The target was methyl-accepting chemotaxis protein 4 from Hyphomicrobiales.

Target sequence: MIKSKIAVLLITGLSMAGSTTAFAAERGSADEATAMLDKAVAHYQSAGADTALADFSATDKGWQDRDLYVFCFDDAGVTVAHGANAKLIGRDLSGLKDADGKEFVMELVSTGKSGGGWVDYRWPNPVSKKIEPKSSVVKSAGDHICGVGIYK

Starting minibinder sequence: EQSFTIEELIEILYLARKEGDKNLFELAKIFLMMVYGMSDEEIERRLRRYERYAERHERRRGRHGGRRQ

Folding the sequences together gives this model.
């Protein structure tokens, strides 16, 4: 029956080699993620926070490209923009652990506040419909931390 | 590589709530929202439906020894 599926979700975290080899047409690259993030930060600066965050979360403003999307957090780890699903906005993810038990949200926030960089974690891929290794580049955008991730 | 159906994720939500595993509950909910486009409201409706089904099966199994699919 289905009751063993809790173990499957947790075992996905234990299956360290669970990466799917991406077809190039379906997956964003690290360079593309960095370019999208730079464009997002520039948009945030020019349009202002409220407009930019709404645009990143909207499906019709050009902020989704294959598996690339923008997400943003406030300093407390609350989602303020999410290109894969705007319904995540307002959720406090600060204590969330990924499938490997990593508290990755506050690492994303602290990395973005410390001059930016890449953070690795495991996350649902909206294209493949699986939990996959993800690496996200993050930067500060005003009082927020924004990022774009790639699925490895 | 594991993919999950909506039905499997709803069962995972039920079991996570029953066991008090808040992190698993949130991960399964996020999966439903990101991958299947479900709202909190839709997820709650499906979870409530599953809970009623699961409670009926639990009562039947406890009293009649029946097996249900």
């Amino acid at each position: 029956m289905i009751k063993s599926k809790i173990a499957v979700l947790l075992i996905t975290g234990l299956s360290m080699a669970g990466s799917t080899t991406a077809f190039a047409a379906e997956r964003g690259s690290a360079d593309e993620a960095t370019a999208m993030l730079d464009k997002a930060v520039a948009h945030y600066q020019s349009a202002g926070a409220d407009t930019a965050l709404a645009d990143f979360s909207a499906t019709d403003k050009g902020w989704q490209d294959r598996d690339l999307y923008v997400f943003c957090f406030d300093d407390a780890g609350v989602t303020v923009a999410h290109g894969a699903n705007a319904k995540l906005i307002g959720r406090d993810l600060s204590g969330l652990k990924d499938a490997d038990g990593k508290e990755f949200v506050m690492e994303l926030v602290s990395t973005g506040k410390s001059g930016g960089g890449w953070v690795d974690y495991r996350w649902p891929n909206p294209v493949s419909k699986k939990i996959e290794p993800k690496s996200s580049v993050v930067k500060s955008a005003g009082d927020h931390i924004c990022g774009v991730g790639i699925y490895k | 590589e594991q993919s999950f159906t909506i039905e499997e994720l709803i069962e995972i939500l039920y079991l996570a709530r029953k066991e008090g595993d808040k992190n698993l509950f949130e991960l399964a909910k996020i999966f439903l929202m990101m991958v299947y486009g479900m709202s909190d409201e839709e997820i709650e409706r499906r979870l409530r439906r599953y809970e009623r089904y699961a409670e009926r099966h639990e009562r039947r199994r406890g009293r009649h020894g029946g097996r249900r699919q």

All structures and effects on binding were computed rather than measured, and may be mistaken.

## Step 1: I12V

I12, in the binder's first helix, lay against target L9. With valine in its place the ranking was essentially unchanged, and the starting sequence remained the working design. The shorter V12 made no consistent contact with the target, while binder M34 gained one with target P124. The hydrophobic contact at position 12 probably contributed little.

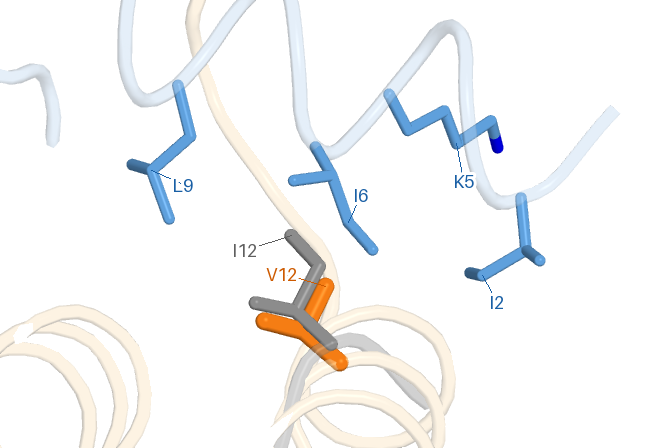
I12V beside target I2, K5, I6 and L9, with the old side chain in gray, the new one in orange and target residues in blue. In every panel, a dashed line is a polar contact in that particular model; only those that persist from model to model count as bonds in the text.

## Step 2: S3P

S3, in the binder's N-terminal loop, rested on target K130. Proline here raised predicted affinity and was carried forward. P3 contacted the neighboring target residue, K129, instead. Because its ring restricts the backbone, proline may have held the loop in a shape suited to this target strand.

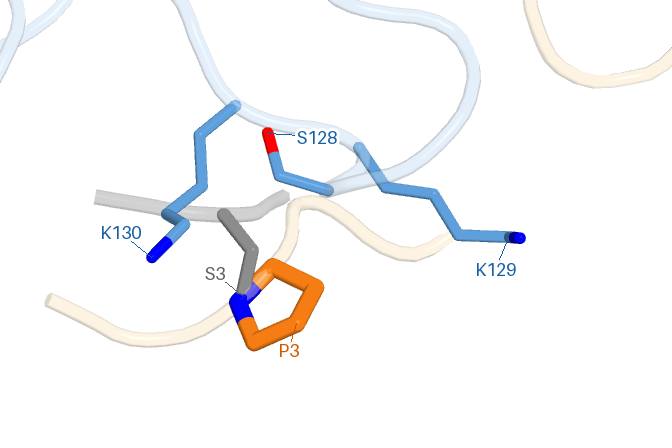
S3P with target S128, K129 and K130.

## Step 3: Q2P+E8Q+K29R+M38L

In the binder's loops, Q2 grazed target K5 and K130, and M38 grazed target N85 and K87. E8, in helix 1, contacted target I2 and formed a salt bridge with K5, while K29, in helix 2, sat near the similarly charged target R91.

The combination ranked far lower and was discarded. P2 met target K129, Q8 had no stable partner, R29 preserved the charge conflict and L38 only brushed target K87. Binder E11 left target I2, and binder F4 lost both its contact with target K5 and its backbone hydrogen bond to K129. The N-terminal segment may have been unsettled, but no single substitution could be blamed.

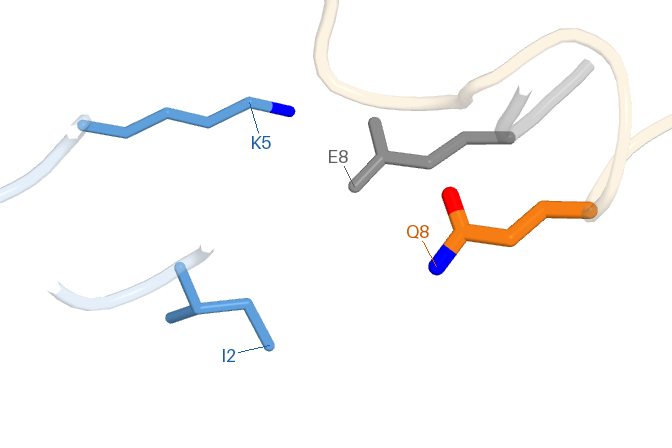
E8Q with target I2 and K5.

## Step 4: D40Y

D40, in the binder's third helix, formed a salt bridge with target R91. The tyrosine variant underperformed in silico, so aspartate stayed. Y40 hardly reached R91, and binder S39 lost its contact with target K87. A bulky, neutral ring apparently could not replace a carboxylate facing arginine.

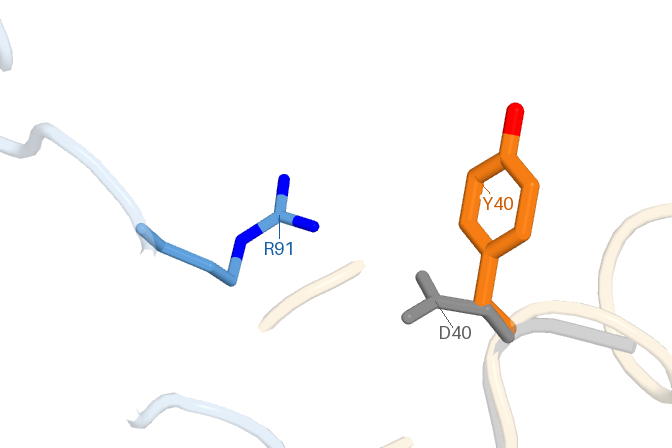
D40Y with target R91.

## Step 5: E1F+E11W+K29Y+F31D

The binder's terminal E1 formed a salt bridge with target K130, and E11, in helix 1, touched target I2. In helix 2, K29 lay near target R91, and F31 nestled against target P124, K129, K130 and I131.

Predicted affinity fell sharply, and the set was dropped. The variant could not be placed reliably on the target, leaving its contacts unknown. Exchanging the well-packed F31 ring for a small, charged side chain was a plausible cause, although it was not tested alone.

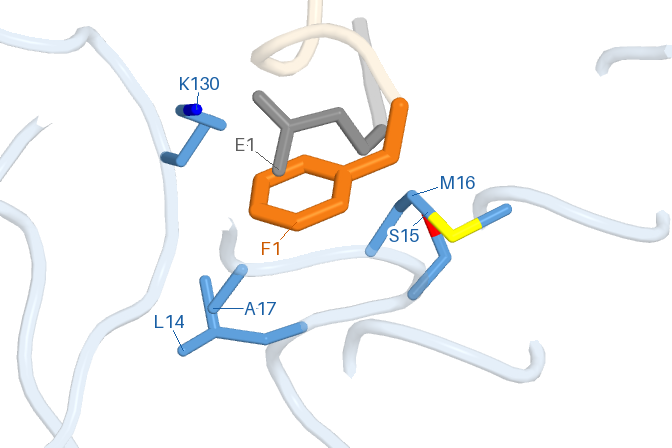
E1F, with the variant overlaid on the earlier design's pose, near target L14, S15, M16, A17 and K130.

## Step 6: N23A

N23, in binder helix 2, lay against target K97 and hydrogen-bonded to its backbone. Alanine was predicted to impair binding and was not adopted. A23 still touched K97, but a methyl group cannot form the hydrogen bond, which likely explained part of the decline. Packing also shifted: binder L27 moved from target L96 to W123, binder I30 picked up L96, and binder F4 and E11 lost target K5 and I2, respectively.

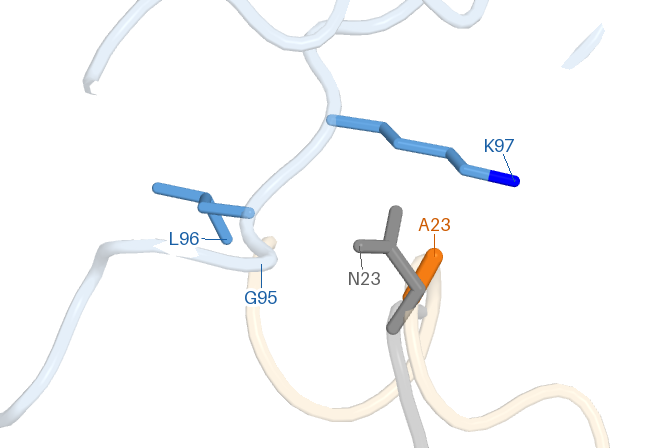
N23A with target G95, L96 and K97.

## Step 7: E1L+P3D+L15T+G37R

Binder E1 paired with the charge of target K130, and P3 rested on target K129. L15, in helix 1, skimmed target I6, as did G37, in the loop after helix 2, at target N85.

The modelled interface deteriorated, and the working design was retained. L1 only brushed target I131, D3 lay on target K130, T15 had no lasting contact and R37 grazed target A84 and N85. Binder M34 gained target Y69, but binder F4 lost target K5 and L9, and E8 no longer packed against K5. Removing the favorable proline may have contributed, though the effects could not be separated.

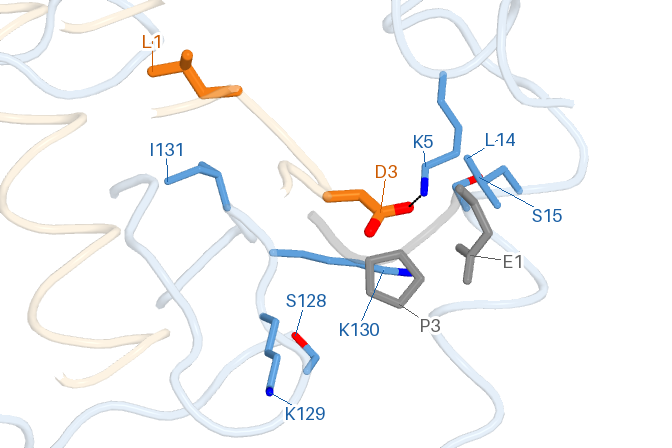
P3D and E1L with target residues including K5, K129, K130 and I131.

## Step 8: N23V+F31Y

Both positions lay in binder helix 2, where N23 hydrogen-bonded to the backbone of target K97 and F31 fitted against target P124, K129, K130 and I131. The pair underperformed badly in silico and was rejected.

No dependable binding arrangement emerged. Valine, like alanine, lacks asparagine's hydrogen-bonding amide, and tyrosine adds a hydroxyl that the F31 site might not accommodate. Either or both could have been responsible.

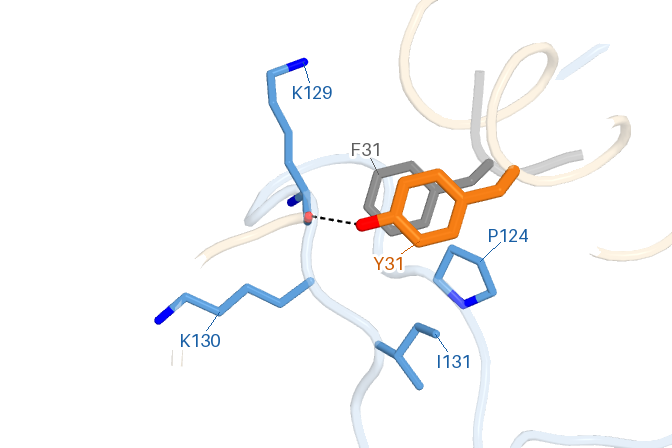
F31Y with target P124, K129, K130 and I131.

## Step 9: L27E

L27, in binder helix 2, made a hydrophobic contact with target L96. Glutamate caused a steep fall in predicted affinity, and leucine was kept. The variant's position on the target was too uncertain to assign contacts. The substitution probably forced a charge into a largely nonpolar site, where the nearby target D98 could have added repulsion.

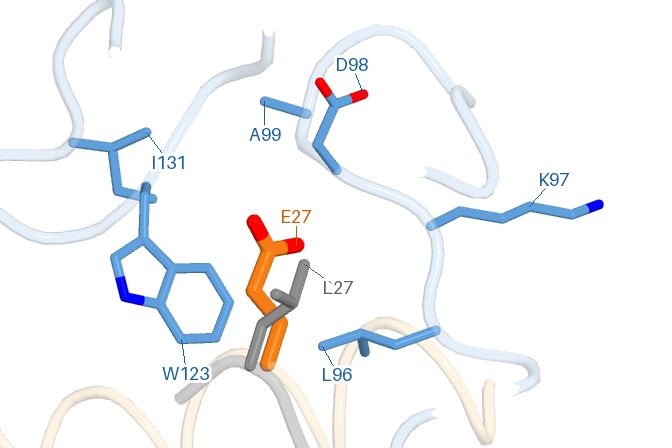
L27E with target L96, K97, D98, A99, W123 and I131.

## Step 10: E8N

E8, in binder helix 1, contacted target I2 and K5 and formed a salt bridge with the latter. The asparagine variant ranked level with the working design and did not replace it. N8 had no persistent partner, binder F4 lost target K5 and L9, and binder E11 lost target I2. That these losses were tolerated suggested that the target's N-terminal helix offered little anchorage.

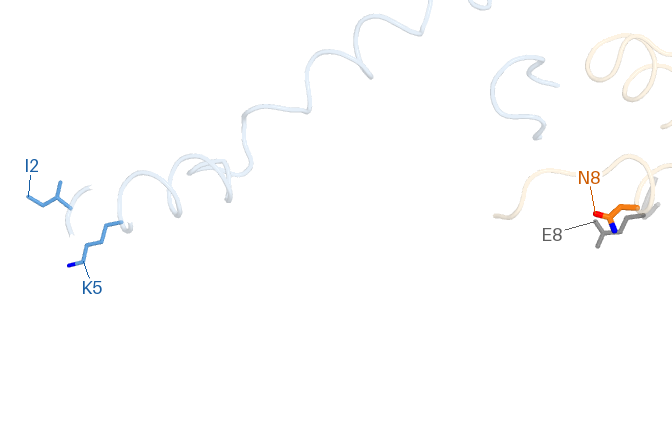
E8N with target I2 and K5.

## Step 11: L15Q+L24G

L15, in binder helix 1, made slight contact with target I6, and L24, in helix 2, leaned on target L9 and L10. Predicted affinity held about steady, and neither substitution was carried forward. Q15 and G24 both lacked stable contacts, and packing of binder F4 against target K5 and L9, and of binder E8 against K5, disappeared. Contacts with this target helix again seemed dispensable.

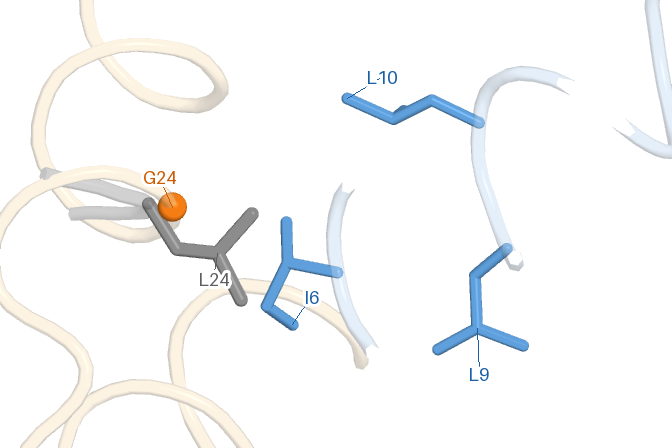
L24G with target I6, L9 and L10.

## Step 12: Y36D

Y36, at the end of binder helix 2, lay against target K129. The aspartate variant ranked lower and was set aside. Despite its complementary charge, D36 engaged neither K129 nor any other target residue consistently, and binder F4 and S39 lost target K5 and K87, respectively. Aspartate was probably too short to replace the ring's packing against the lysine.

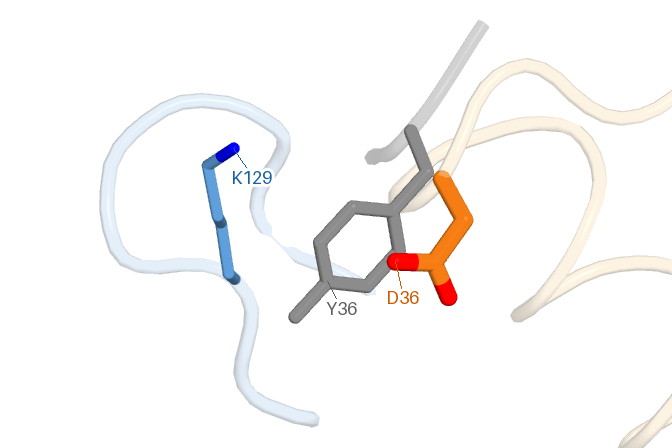
Y36D with target K129.

## Step 13: S39D

S39, in the loop between binder helices 2 and 3, touched target K87. Aspartate was predicted to improve binding and entered the working design. D39 kept the contact and added a salt bridge to K87, while binder M34 gained target Y69. The benefit likely came from placing a negative charge where a lysine was already within reach.

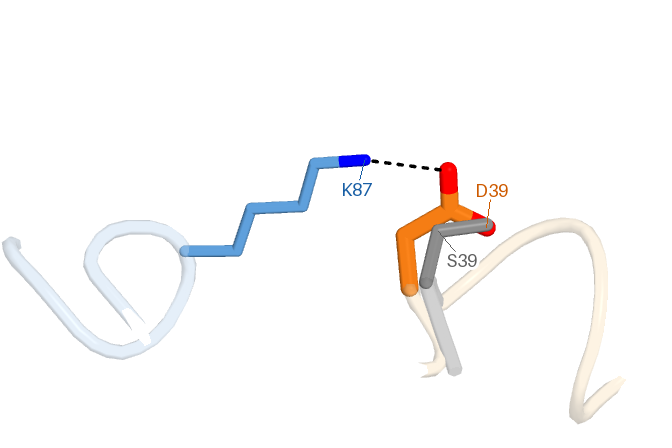
S39D with target K87.

## Step 14: E1Q+M34I

Binder E1 now hydrogen-bonded to target K130 through its backbone. M34, in helix 2, occupied a largely hydrophobic patch formed by target Y69, H82, A84, L88, W123 and P124.

The pair outperformed the working design in silico, and both substitutions were kept. Q1 preserved the hydrogen bond, and binder P3 gained target K130. I34 retained target H82, A84, L88 and W123, exchanging Y69 and P124 for P126. The branched, less flexible isoleucine may have fitted the patch better, but its effect was not isolated from that of E1Q.

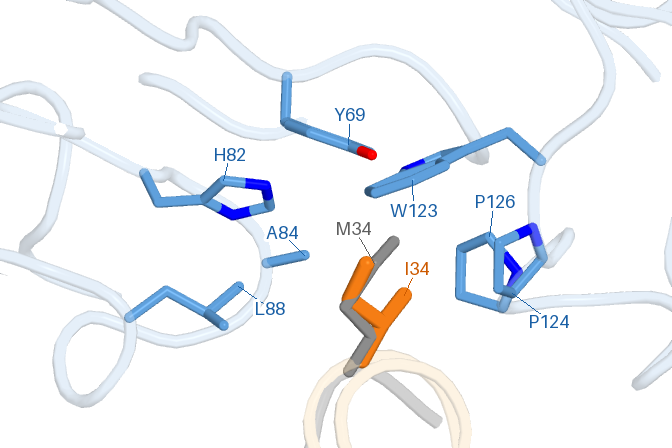
M34I with target Y69, H82, A84, L88, W123, P124 and P126.

## Step 15: E8Q

By this point E8, in binder helix 1, had no consistent contact with the target. Glutamine left predicted affinity about where it was, and glutamate stayed. Q8 was equally unengaged. Together with E8N, this suggested that the charge here mattered little and that E8Q alone was unlikely to explain the decline in step 3.

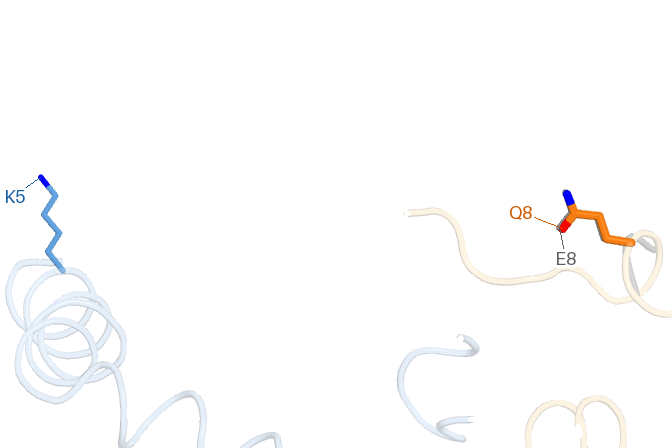
E8Q with target K5.

## Step 16: Q2P+F4P+G37K+E58G

In the binder's N-terminal loop, Q2 brushed target K130, while F4 touched target L9 and shared a backbone hydrogen bond with K129. Binder G37 grazed target N85, and E58, in helix 3, had no regular partner on the target.

The modelled interface improved, and this variant became the working design. K37 hydrogen-bonded to the backbone of target A84. P2 and G58 made no stable contacts, and P4, lacking a backbone NH, only skimmed target L10 and K129. Binder Y36 also lost K129. The new hydrogen bond or a stiffer, proline-rich terminus may have outweighed the losses, but neither was tested separately.

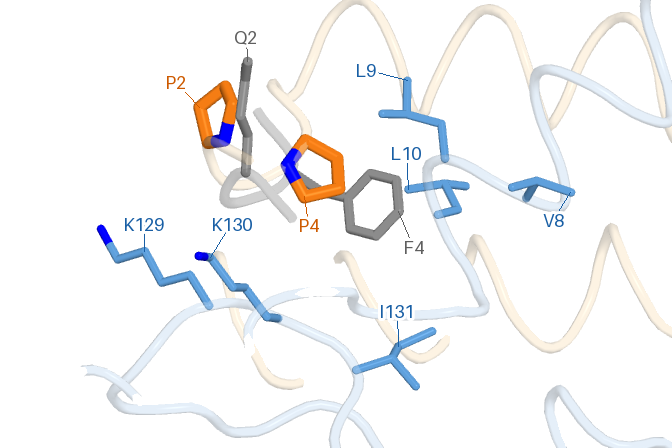
F4P and Q2P with target V8, L9, L10, K129, K130 and I131.

## Final design and target preferences

The step 16 design was the best overall and ranked far higher than the start, with a confidently predicted interface. It carried E1Q+Q2P+S3P+F4P+M34I+G37K+S39D+E58G.

Final sequence: QPPPTIEELIEILYLARKEGDKNLFELAKIFLMIVYKMDDEEIERRLRRYERYAERHGRRRGRHGGRRQ

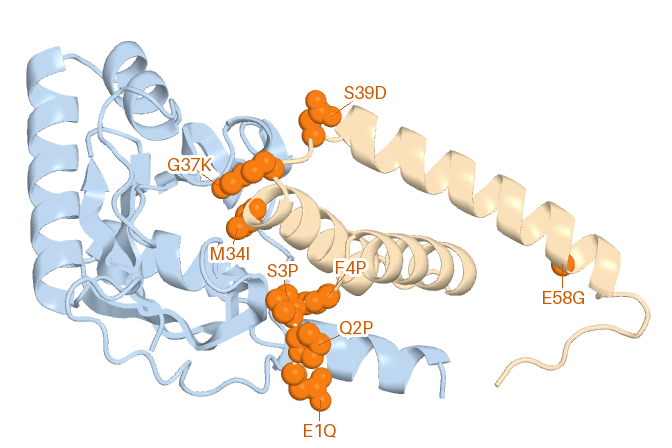
The whole final complex, with the target in pale blue, the binder in pale orange and side chains that differ from the start as orange spheres.

The predictions favored a hydrophobic face on binder helix 2: L27 against target L96, I30 against W123, F31 against P124 and K129 to I131, and I34 in the patch around L88 and W123. Binder M33 and V35 extended this face, although they, like I30, were never varied.

Around that core, the predictions favored polar side chains with a partner in reach. These included asparagine at binder position 23 for the backbone of target K97 and, less certainly, lysine at 37 for that of target A84. Aspartates at 39 and 40 suited the basic target K87 and R91, although D39 kept only its packing contact in the final model. The untested binder E26 also formed a salt bridge with R91. Proline was preferred at binder position 3, beside target K129, whereas positions 8, 12, 15 and 24 tolerated losing their contacts with the target's N-terminal helix.

The predictions argued against a negative charge at binder position 27 or 36, loss of the amide at 23 and loss of the carboxylate at 40. They also favored leaving F31 intact, although its replacements were tested only alongside other substitutions.